# An antibody Fv against the helical face of a pterin dehydratase

The surface covered by this antibody Fv is a largely helical patch, with an adjoining loop, on 4a-hydroxytetrahydrobiopterin dehydratase from *Aliicoccus persicus*. No assay stands behind what follows, as structures and effects on binding alike are model predictions.

Target: MSVMEQVKKLEDKDWVLKNDDLIVKKFTFENHLDGANFAKKVSVYAEAVIHHPEIRIGYKEVTVGWRTYSEDGLTEKDVAGAKATDRLFKVMF

Starting Fv: VH: EVQLVESGGGLIQPGGSLRLSCAASGLTFSKSYMSWVRQAPGKGLEWVSVIQDNGNTHYADSVKGRFTISRDNSKNTLYLQMNSLRAEDTAVYYCARKSFGFDSWGQGTLVTVSS VL: DIQMTQSPSSLSASVGDRVTITCQASQDVSIVLNWYQQKPGKAPKLLIYDAETLQTGVPSRFSGSGSGTDFTFTISSLQPEDIATYYCQQIDEYPLTFGQGTRLEIK

The two are predicted to dock like this:
Amino acid sequence: MSVMEQVKKLEDKDWVLKNDDLIVKKFTFENHLDGANFAKKVSVYAEAVIHHPEIRIGYKEVTVGWRTYSEDGLTEKDVAGAKATDRLFKVMF
Amino acid sequence: EVQLVESGGGLIQPGGSLRLSCAASGLTFSKSYMSWVRQAPGKGLEWVSVIQDNGNTHYADSVKGRFTISRDNSKNTLYLQMNSLRAEDTAVYYCARKSFGFDSWGQGTLVTVSS
Amino acid sequence: DIQMTQSPSSLSASVGDRVTITCQASQDVSIVLNWYQQKPGKAPKLLIYDAETLQTGVPSRFSGSGSGTDFTFTISSLQPEDIATYYCQQIDEYPLTFGQGTRLEIK
Repeated sequence: MSVMEQVKKLEDKDWVLKNDDLIVKKFTFENHLDGANFAKKVSVYAEAVIHHPEIRIGYKEVTVGWRTYSEDGLTEKDVAGAKATDRLFKVMF
Repeated sequence: EVQLVESGGGLIQPGGSLRLSCAASGLTFSKSYMSWVRQAPGKGLEWVSVIQDNGNTHYADSVKGRFTISRDNSKNTLYLQMNSLRAEDTAVYYCARKSFGFDSWGQGTLVTVSS
Repeated sequence: DIQMTQSPSSLSASVGDRVTITCQASQDVSIVLNWYQQKPGKAPKLLIYDAETLQTGVPSRFSGSGSGTDFTFTISSLQPEDIATYYCQQIDEYPLTFGQGTRLEIK
């Protein structure tokens, strides 16, 4: 299954493809600290797998974006990161 | 196709030194985390060391202070300098690329430390 | 250091059987748990990363699950070529550690 076929499956999980090189999802929380703790868990994962997302922490929401700067588009690393982000959210909440 | 080929294994006496090499191709070596993993005969896998793309290193406690991991990006080559060798260092030594897991491995090179 | 404990240490099963191997971490390793297959005389092969994601080219009969400290590896229908030793590995923190391995044989 190609990377783009996998990205289309992620769109069913509310990930949004932007500019063919970034997949983004917004997560919402009952309180602000849950969002901050989630962002930290995603960051710990990123360090372990050596692939890092853009994370924006807003009030009771966190936006996570995955891309591979060294490539001309998304890679399997970005798909794996998106899947891991969803699993971390599910495990925590 | 990623290829990793280890060399430099052999028989050495306790207290001796040996340097292993791993020639890499089919990857962007300078951007890769590279690792050594060893396996004593009939035993399980033991992580030995990693070197990051920025040159930072980590070691298993069993080898810290005796082994030095290094890389030469101009030659796409990973090294393991092993000093003060002990009988318990006897193993097949694998070169591996670390990503989400160790997704590429060499064939291994045997190091035997024996009197 | 995070100790990884696999169960069982060895097992025999028939072709077509469902096979389950467990891995327990001595502390929370999140989802960063890998599974490897090693056939005799060969280097290990990565099968699963992030606890449940199949490496490219790995047959769909292999699967993984779990998070935190308890992880499971499953072969849904054992094939003759699955004779191997299987290892789990955490990469959450250094030193990176493997389980002791599970030797799988066909009856």

Numbering is sequential along each chain. Binder residues carry the prefix VH or VL, and unprefixed residues belong to the target.

Initially, VH Y33 and VH K98 lie against I50 in the loop, and the lysine hydrogen-bonds to the A48 backbone. VH F100 rests on V49, H51, K77 and A80. VL I31, VL V32 and VL D50 surround Y45, while VL E52 forms a salt bridge with R87. Each variant is built on, and compared with, the best design so far, called the reference.

## CDR-H3 and the contacts around R87

For VH F100Y with VL S30G/E52L, the predicted result is a large loss of binding relative to the reference. No reliable pose emerges. Leucine cannot keep the salt bridge from VL E52 to R87, tyrosine adds a hydroxyl where VH F100 packs, and glycine removes a side chain that grazes L88. Their separate costs are unknown.

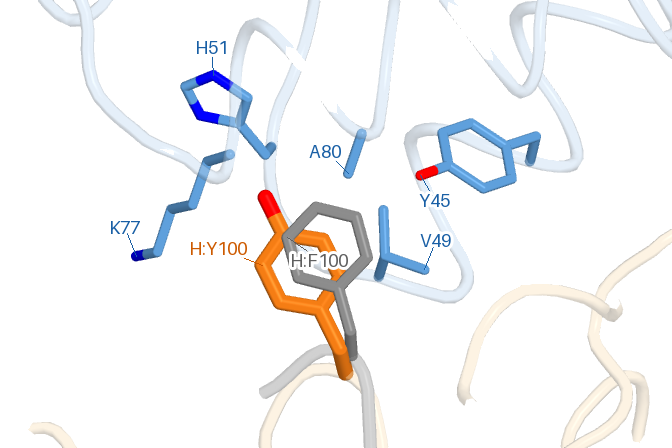
VH F100Y near Y45, V49, H51, K77 and A80, with the old side chain gray, the new one orange and target residues blue. The close-ups each come from a single predicted structure, whose polar contacts are dashed; a bond that most other predictions lack is treated as absent in the text.

VL D50N/E52K, when placed in the reference, is predicted to be strongly unfavorable to binding. The model cannot place this variant with confidence. VL D50 hydrogen-bonds to Y45 in the reference, which asparagine could in principle also do. The likelier problem is VL K52, which puts a positive charge beside R87.

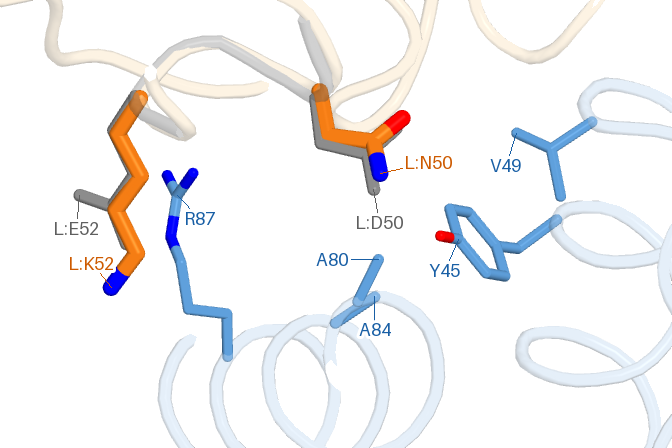
VL D50N/E52K laid onto the reference pose, near Y45, A84 and R87.

For the binder carrying VH S99D/F100D, the modelled association is heavily disfavored. Two carboxylates replace a lightly touching serine and the ring lying on V49 and A80, and the pose becomes uncertain. Burying charge against these nonpolar residues may cost more than nearby K77 repays. The starting design remains the reference.

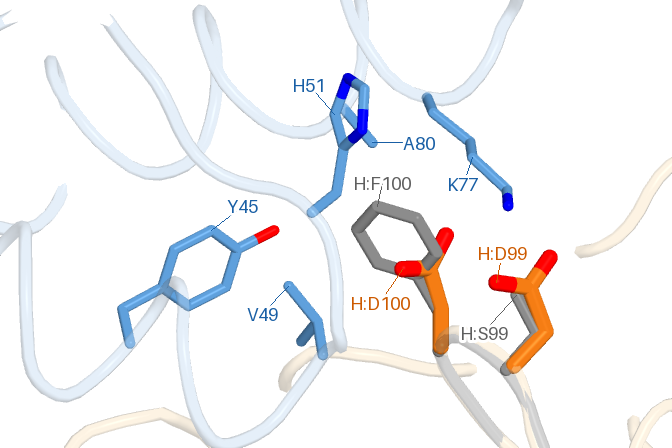
VH S99D/F100D laid onto the reference pose, near V49, H51, K77 and A80.

## The V44–V49 stretch and its margins

With VL Q55E/D92N, the computed result is a large gain, and both substitutions are carried forward. The contacts do not explain it. VL 55, in CDR-L2, has no steady target contact in either form, while VL 92, in CDR-L3, goes from brushing V44 and A48 to brushing V44 alone.

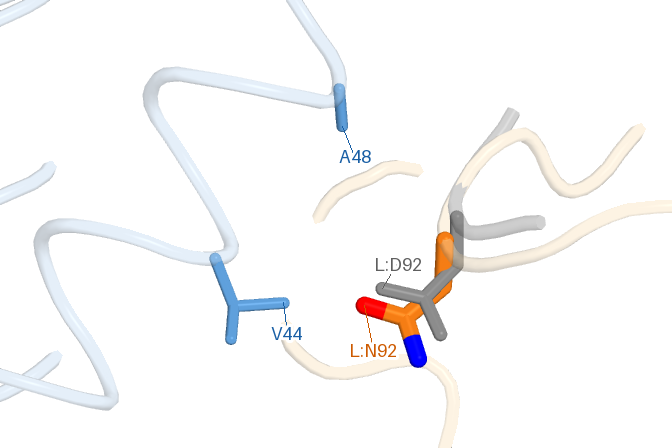
VL D92N near V44 and A48.

VH S32Y/F100N with VL D50I appears favorable to predicted binding and becomes the reference. VL I50 gives up the hydrogen bond to Y45 but packs on both Y45 and V49, and its backbone still bonds to R87. VH N100 only skims A48 and V49, far less than the phenylalanine covers, and VH 32 stays without steady contact.

Elsewhere, VH Y33 gains packing and a hydrogen bond with E47, and VL V32 trades Y45 for V44. VL I31 leaves Y45 and A84. Isoleucine plausibly suits the hydrophobic Y45/V49 surface, but the gain belongs to the three substitutions together.

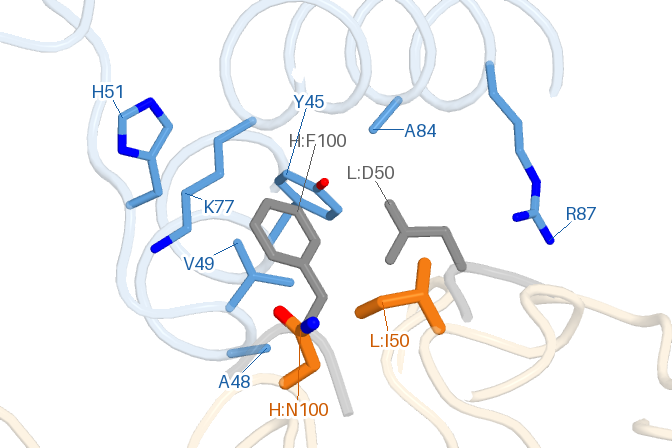
VL D50I and VH F100N near Y45, A48, V49 and R87.

With VL D28Y/S30I/A51Y, the predicted association is much weaker than that of the reference, and no dependable pose is found. In the reference, VL D28 forms a salt bridge with K41, VL S30 packs on the same lysine, and VL A51 just reaches R87. Losing the charge pair and adding bulk at all three sites could each contribute.

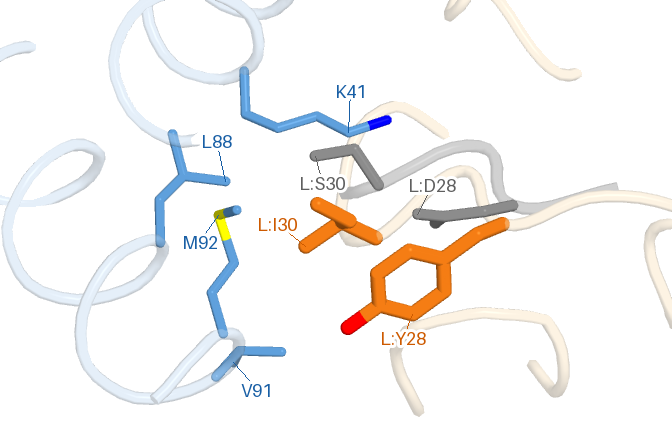
VL S30I/D28Y near K41, L88, V91 and M92.

For VL I91E, the modelled result is a gain, and the substitution is retained. Glutamate packs on A48 as isoleucine does, presumably through its methylene groups, and VH N100 now packs on V49. No salt bridge to the target appears, so the benefit may lie in how the neighboring loops settle.

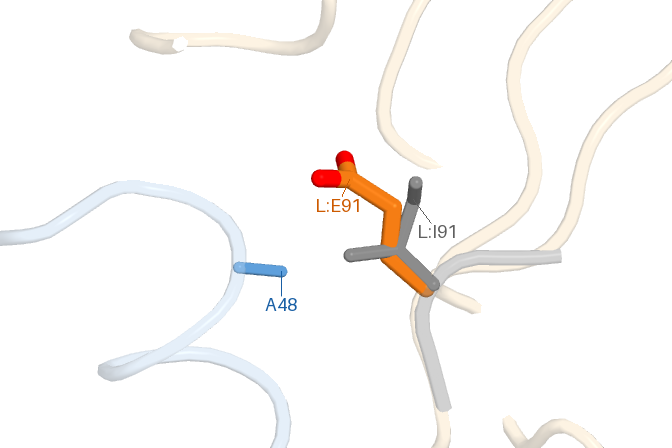
VL I91E beside A48.

## CDR-L1 against R87 and L88

VL I31L/E91T is computed to be highly unfavorable to binding. Leucine keeps the packing of VL I31 on R87 and L88, but the shorter threonine scarcely reaches A48. A new hydrogen bond from VH K98 to the E47 backbone and closer contact of VL N92 with V44 do not compensate. Either substitution could be responsible.

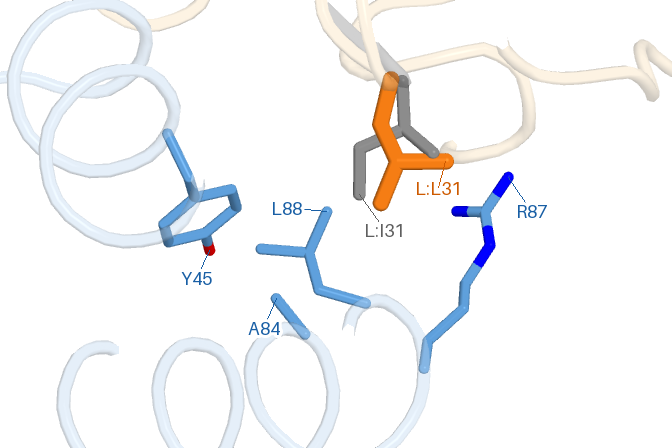
VL I31L near Y45, A84, R87 and L88.

For the binder carrying VL I31S, the predicted association is strongly disfavored. Serine loses L88 and only grazes R87, and the backbone hydrogen bond from VL I50 to R87 disappears. This suggests that the isoleucine both covers nonpolar surface and helps hold R87 in position for CDR-L2.

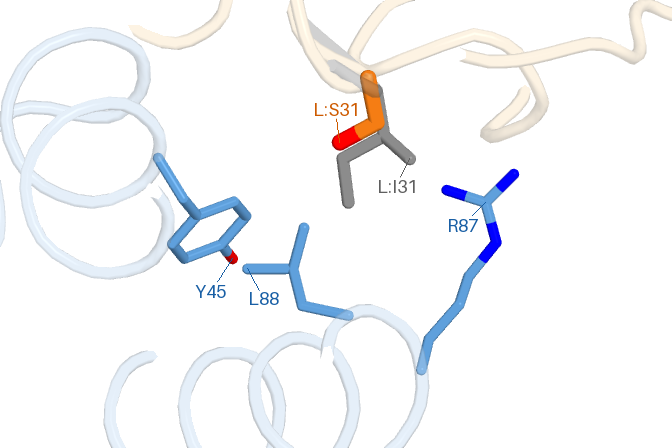
VL I31S near Y45, R87 and L88.

## The CDR3 loops and their neighbors

With VH S99Y, predicted binding is about level with the reference, which is kept. The serine lightly touches A48, V49 and I50, whereas tyrosine reaches K77, packing on it and forming a hydrogen bond. VH N100 meanwhile loses its packing on V49, so the two changes may cancel.

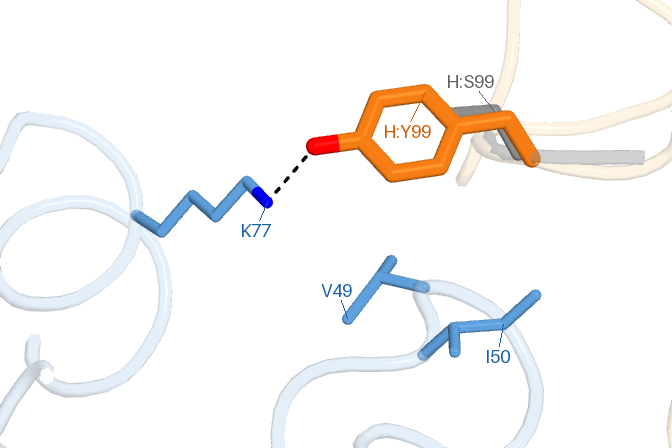
VH S99Y near V49, I50 and K77.

VH N100W with VL E52Q/N92V seems very unfavorable to modelled binding. No credible pose results. Tryptophan may crowd the spot where VH N100 meets V49, glutamine removes the charge paired with R87, and valine alters a marginal contact with V44. This is the third replacement of VL E52 to accompany a large loss, always alongside other substitutions.

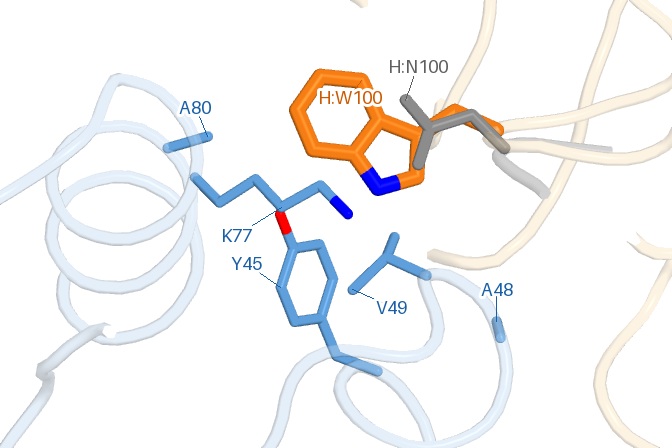
VH N100W near Y45, A48, V49, K77 and A80.

For the binder carrying VL E91H, the computed association is disfavored relative to the reference. Histidine still packs on A48, so contacts alone do not account for the decline. Since isoleucine also reaches A48 and trails glutamate, the charge or flexibility of glutamate may matter.

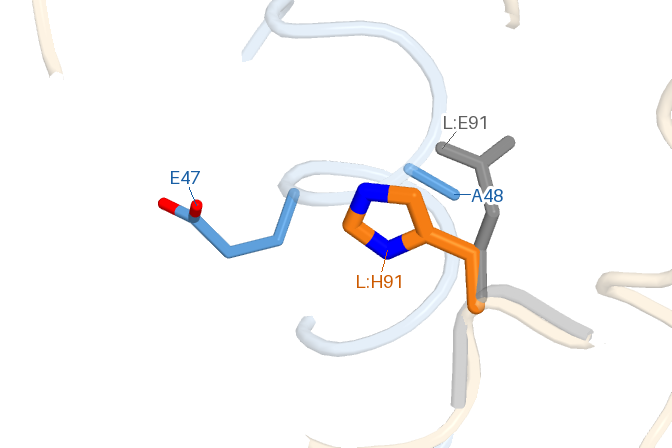
VL E91H near E47 and A48.

For VH G101Y, the predicted result is a large loss. The tyrosine, like the glycine, makes only glancing contact with A48. VH K98 gains packing on I50, but VL E91 loses its packing on A48. The ring probably disturbs the fit between the two CDR3 loops, or the backbone may need glycine's freedom.

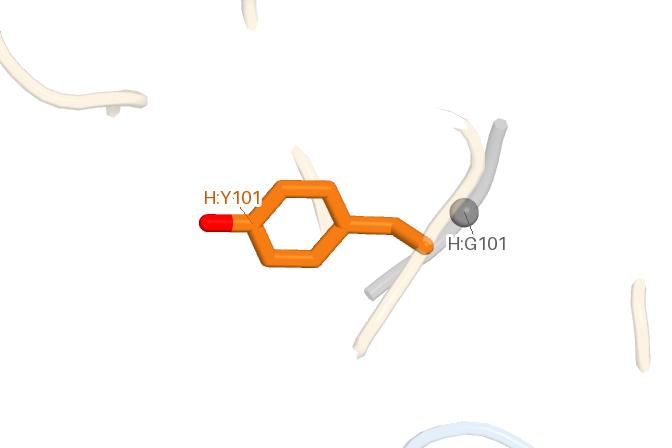
VH G101Y, with no target residue close enough to be drawn.

## Contacts spanning VH and VL

VH Y33H/N100F with VL D28Q is expected to be strongly unfavorable to binding, and its pose is unresolved. Histidine is shorter than the tyrosine that bonds to E47 and packs on E47 and I50, while glutamine cannot form the salt bridge to K41. The ring also returns beside V49, so three contact sites change at once.

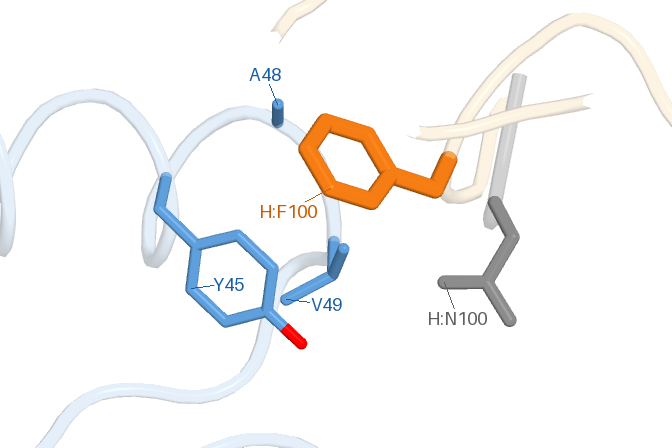
VH N100F laid onto the reference pose, near Y45, A48 and V49.

With VL I31V, the modelled association is weaker than that of the reference. Valine still packs on R87 and L88, although VH N100 loses its packing on V49. The decline is milder than with serine, consistent with a site that rewards nonpolar bulk of isoleucine's size and shape.

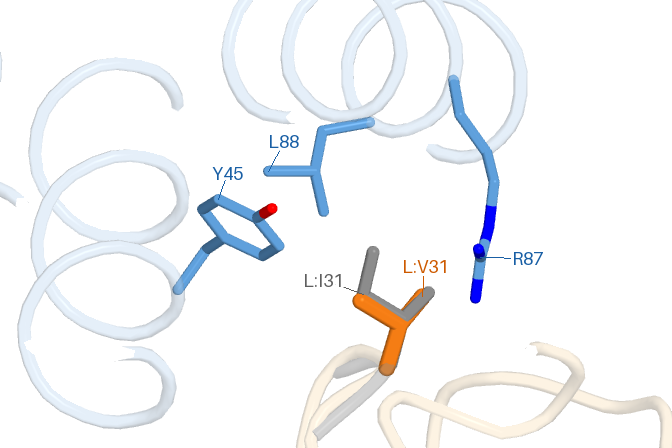
VL I31V near Y45, R87 and L88.

For VH N100F with VL E91T, the computed result is a large loss. The substitutions replace residues that pack on V49 and A48, and the model settles on no trustworthy pose. Phenylalanine is accommodated in the starting design but may fit poorly now that VL I50 also occupies V49. However, VL T91 appears in an earlier large loss too, so the cause remains open.

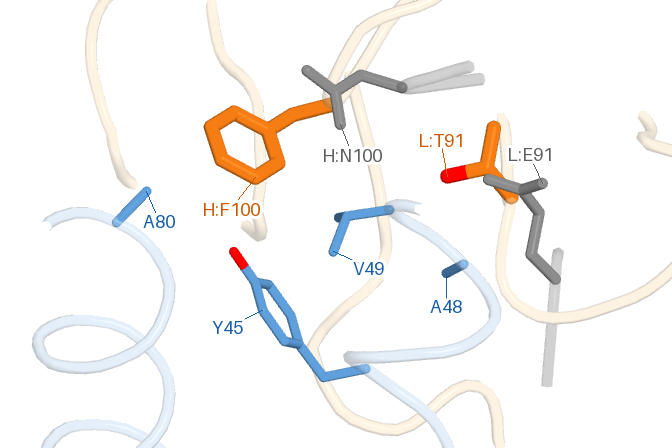
VH N100F and VL E91T near Y45, A48, V49 and A80.

## What the surface asks of a binder

The best design overall carries VH S32Y/F100N and VL D50I/Q55E/I91E/D92N. Its interface is modelled with confidence, and its predicted binding is far better than that of the starting Fv.

Final Fv: VH: EVQLVESGGGLIQPGGSLRLSCAASGLTFSKYYMSWVRQAPGKGLEWVSVIQDNGNTHYADSVKGRFTISRDNSKNTLYLQMNSLRAEDTAVYYCARKSNGFDSWGQGTLVTVSS VL: DIQMTQSPSSLSASVGDRVTITCQASQDVSIVLNWYQQKPGKAPKLLIYIAETLETGVPSRFSGSGSGTDFTFTISSLQPEDIATYYCQQENEYPLTFGQGTRLEIK

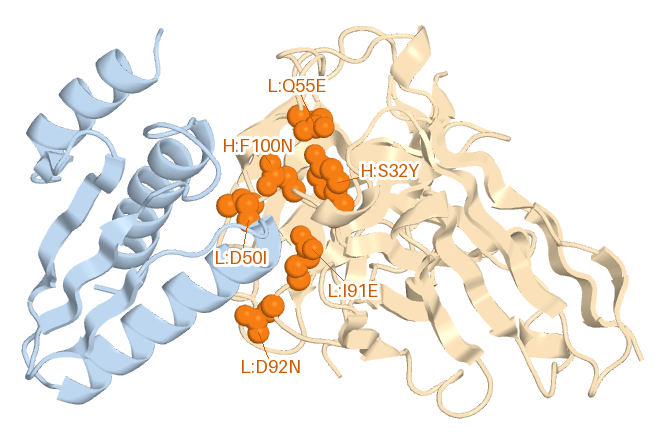
The final complex, with the target pale blue, the binder pale orange and side chains that differ from the start as orange spheres.

The predictions favor aliphatic side chains on the helices: VL I31 against R87 and L88, VL V32 against V44 and A48, and VL I50 against Y45 and V49. Around them, VH Y33 bonds to E47 and covers I50, VH K98 bonds to the A48 backbone, and the acids VL D28 and VL E52 pair with K41 and R87. Near A48 and V49, the preferred residues are glutamate at VL 91, glycine at VH 101 and a compact asparagine at VH 100. VL E55 and VL N92 are favored as a pair, for reasons the contacts leave unclear.

Single substitutions argue against shrinking VL I31, placing histidine at VL 91 or putting a large ring at VH 101, and an added contact with K77 brings no net predicted gain. On the weaker evidence of combined substitutions, the predictions also discourage removing the acids facing K41 and R87, acidifying CDR-H3, or returning an aromatic residue to VH 100 once VL I50 is in place.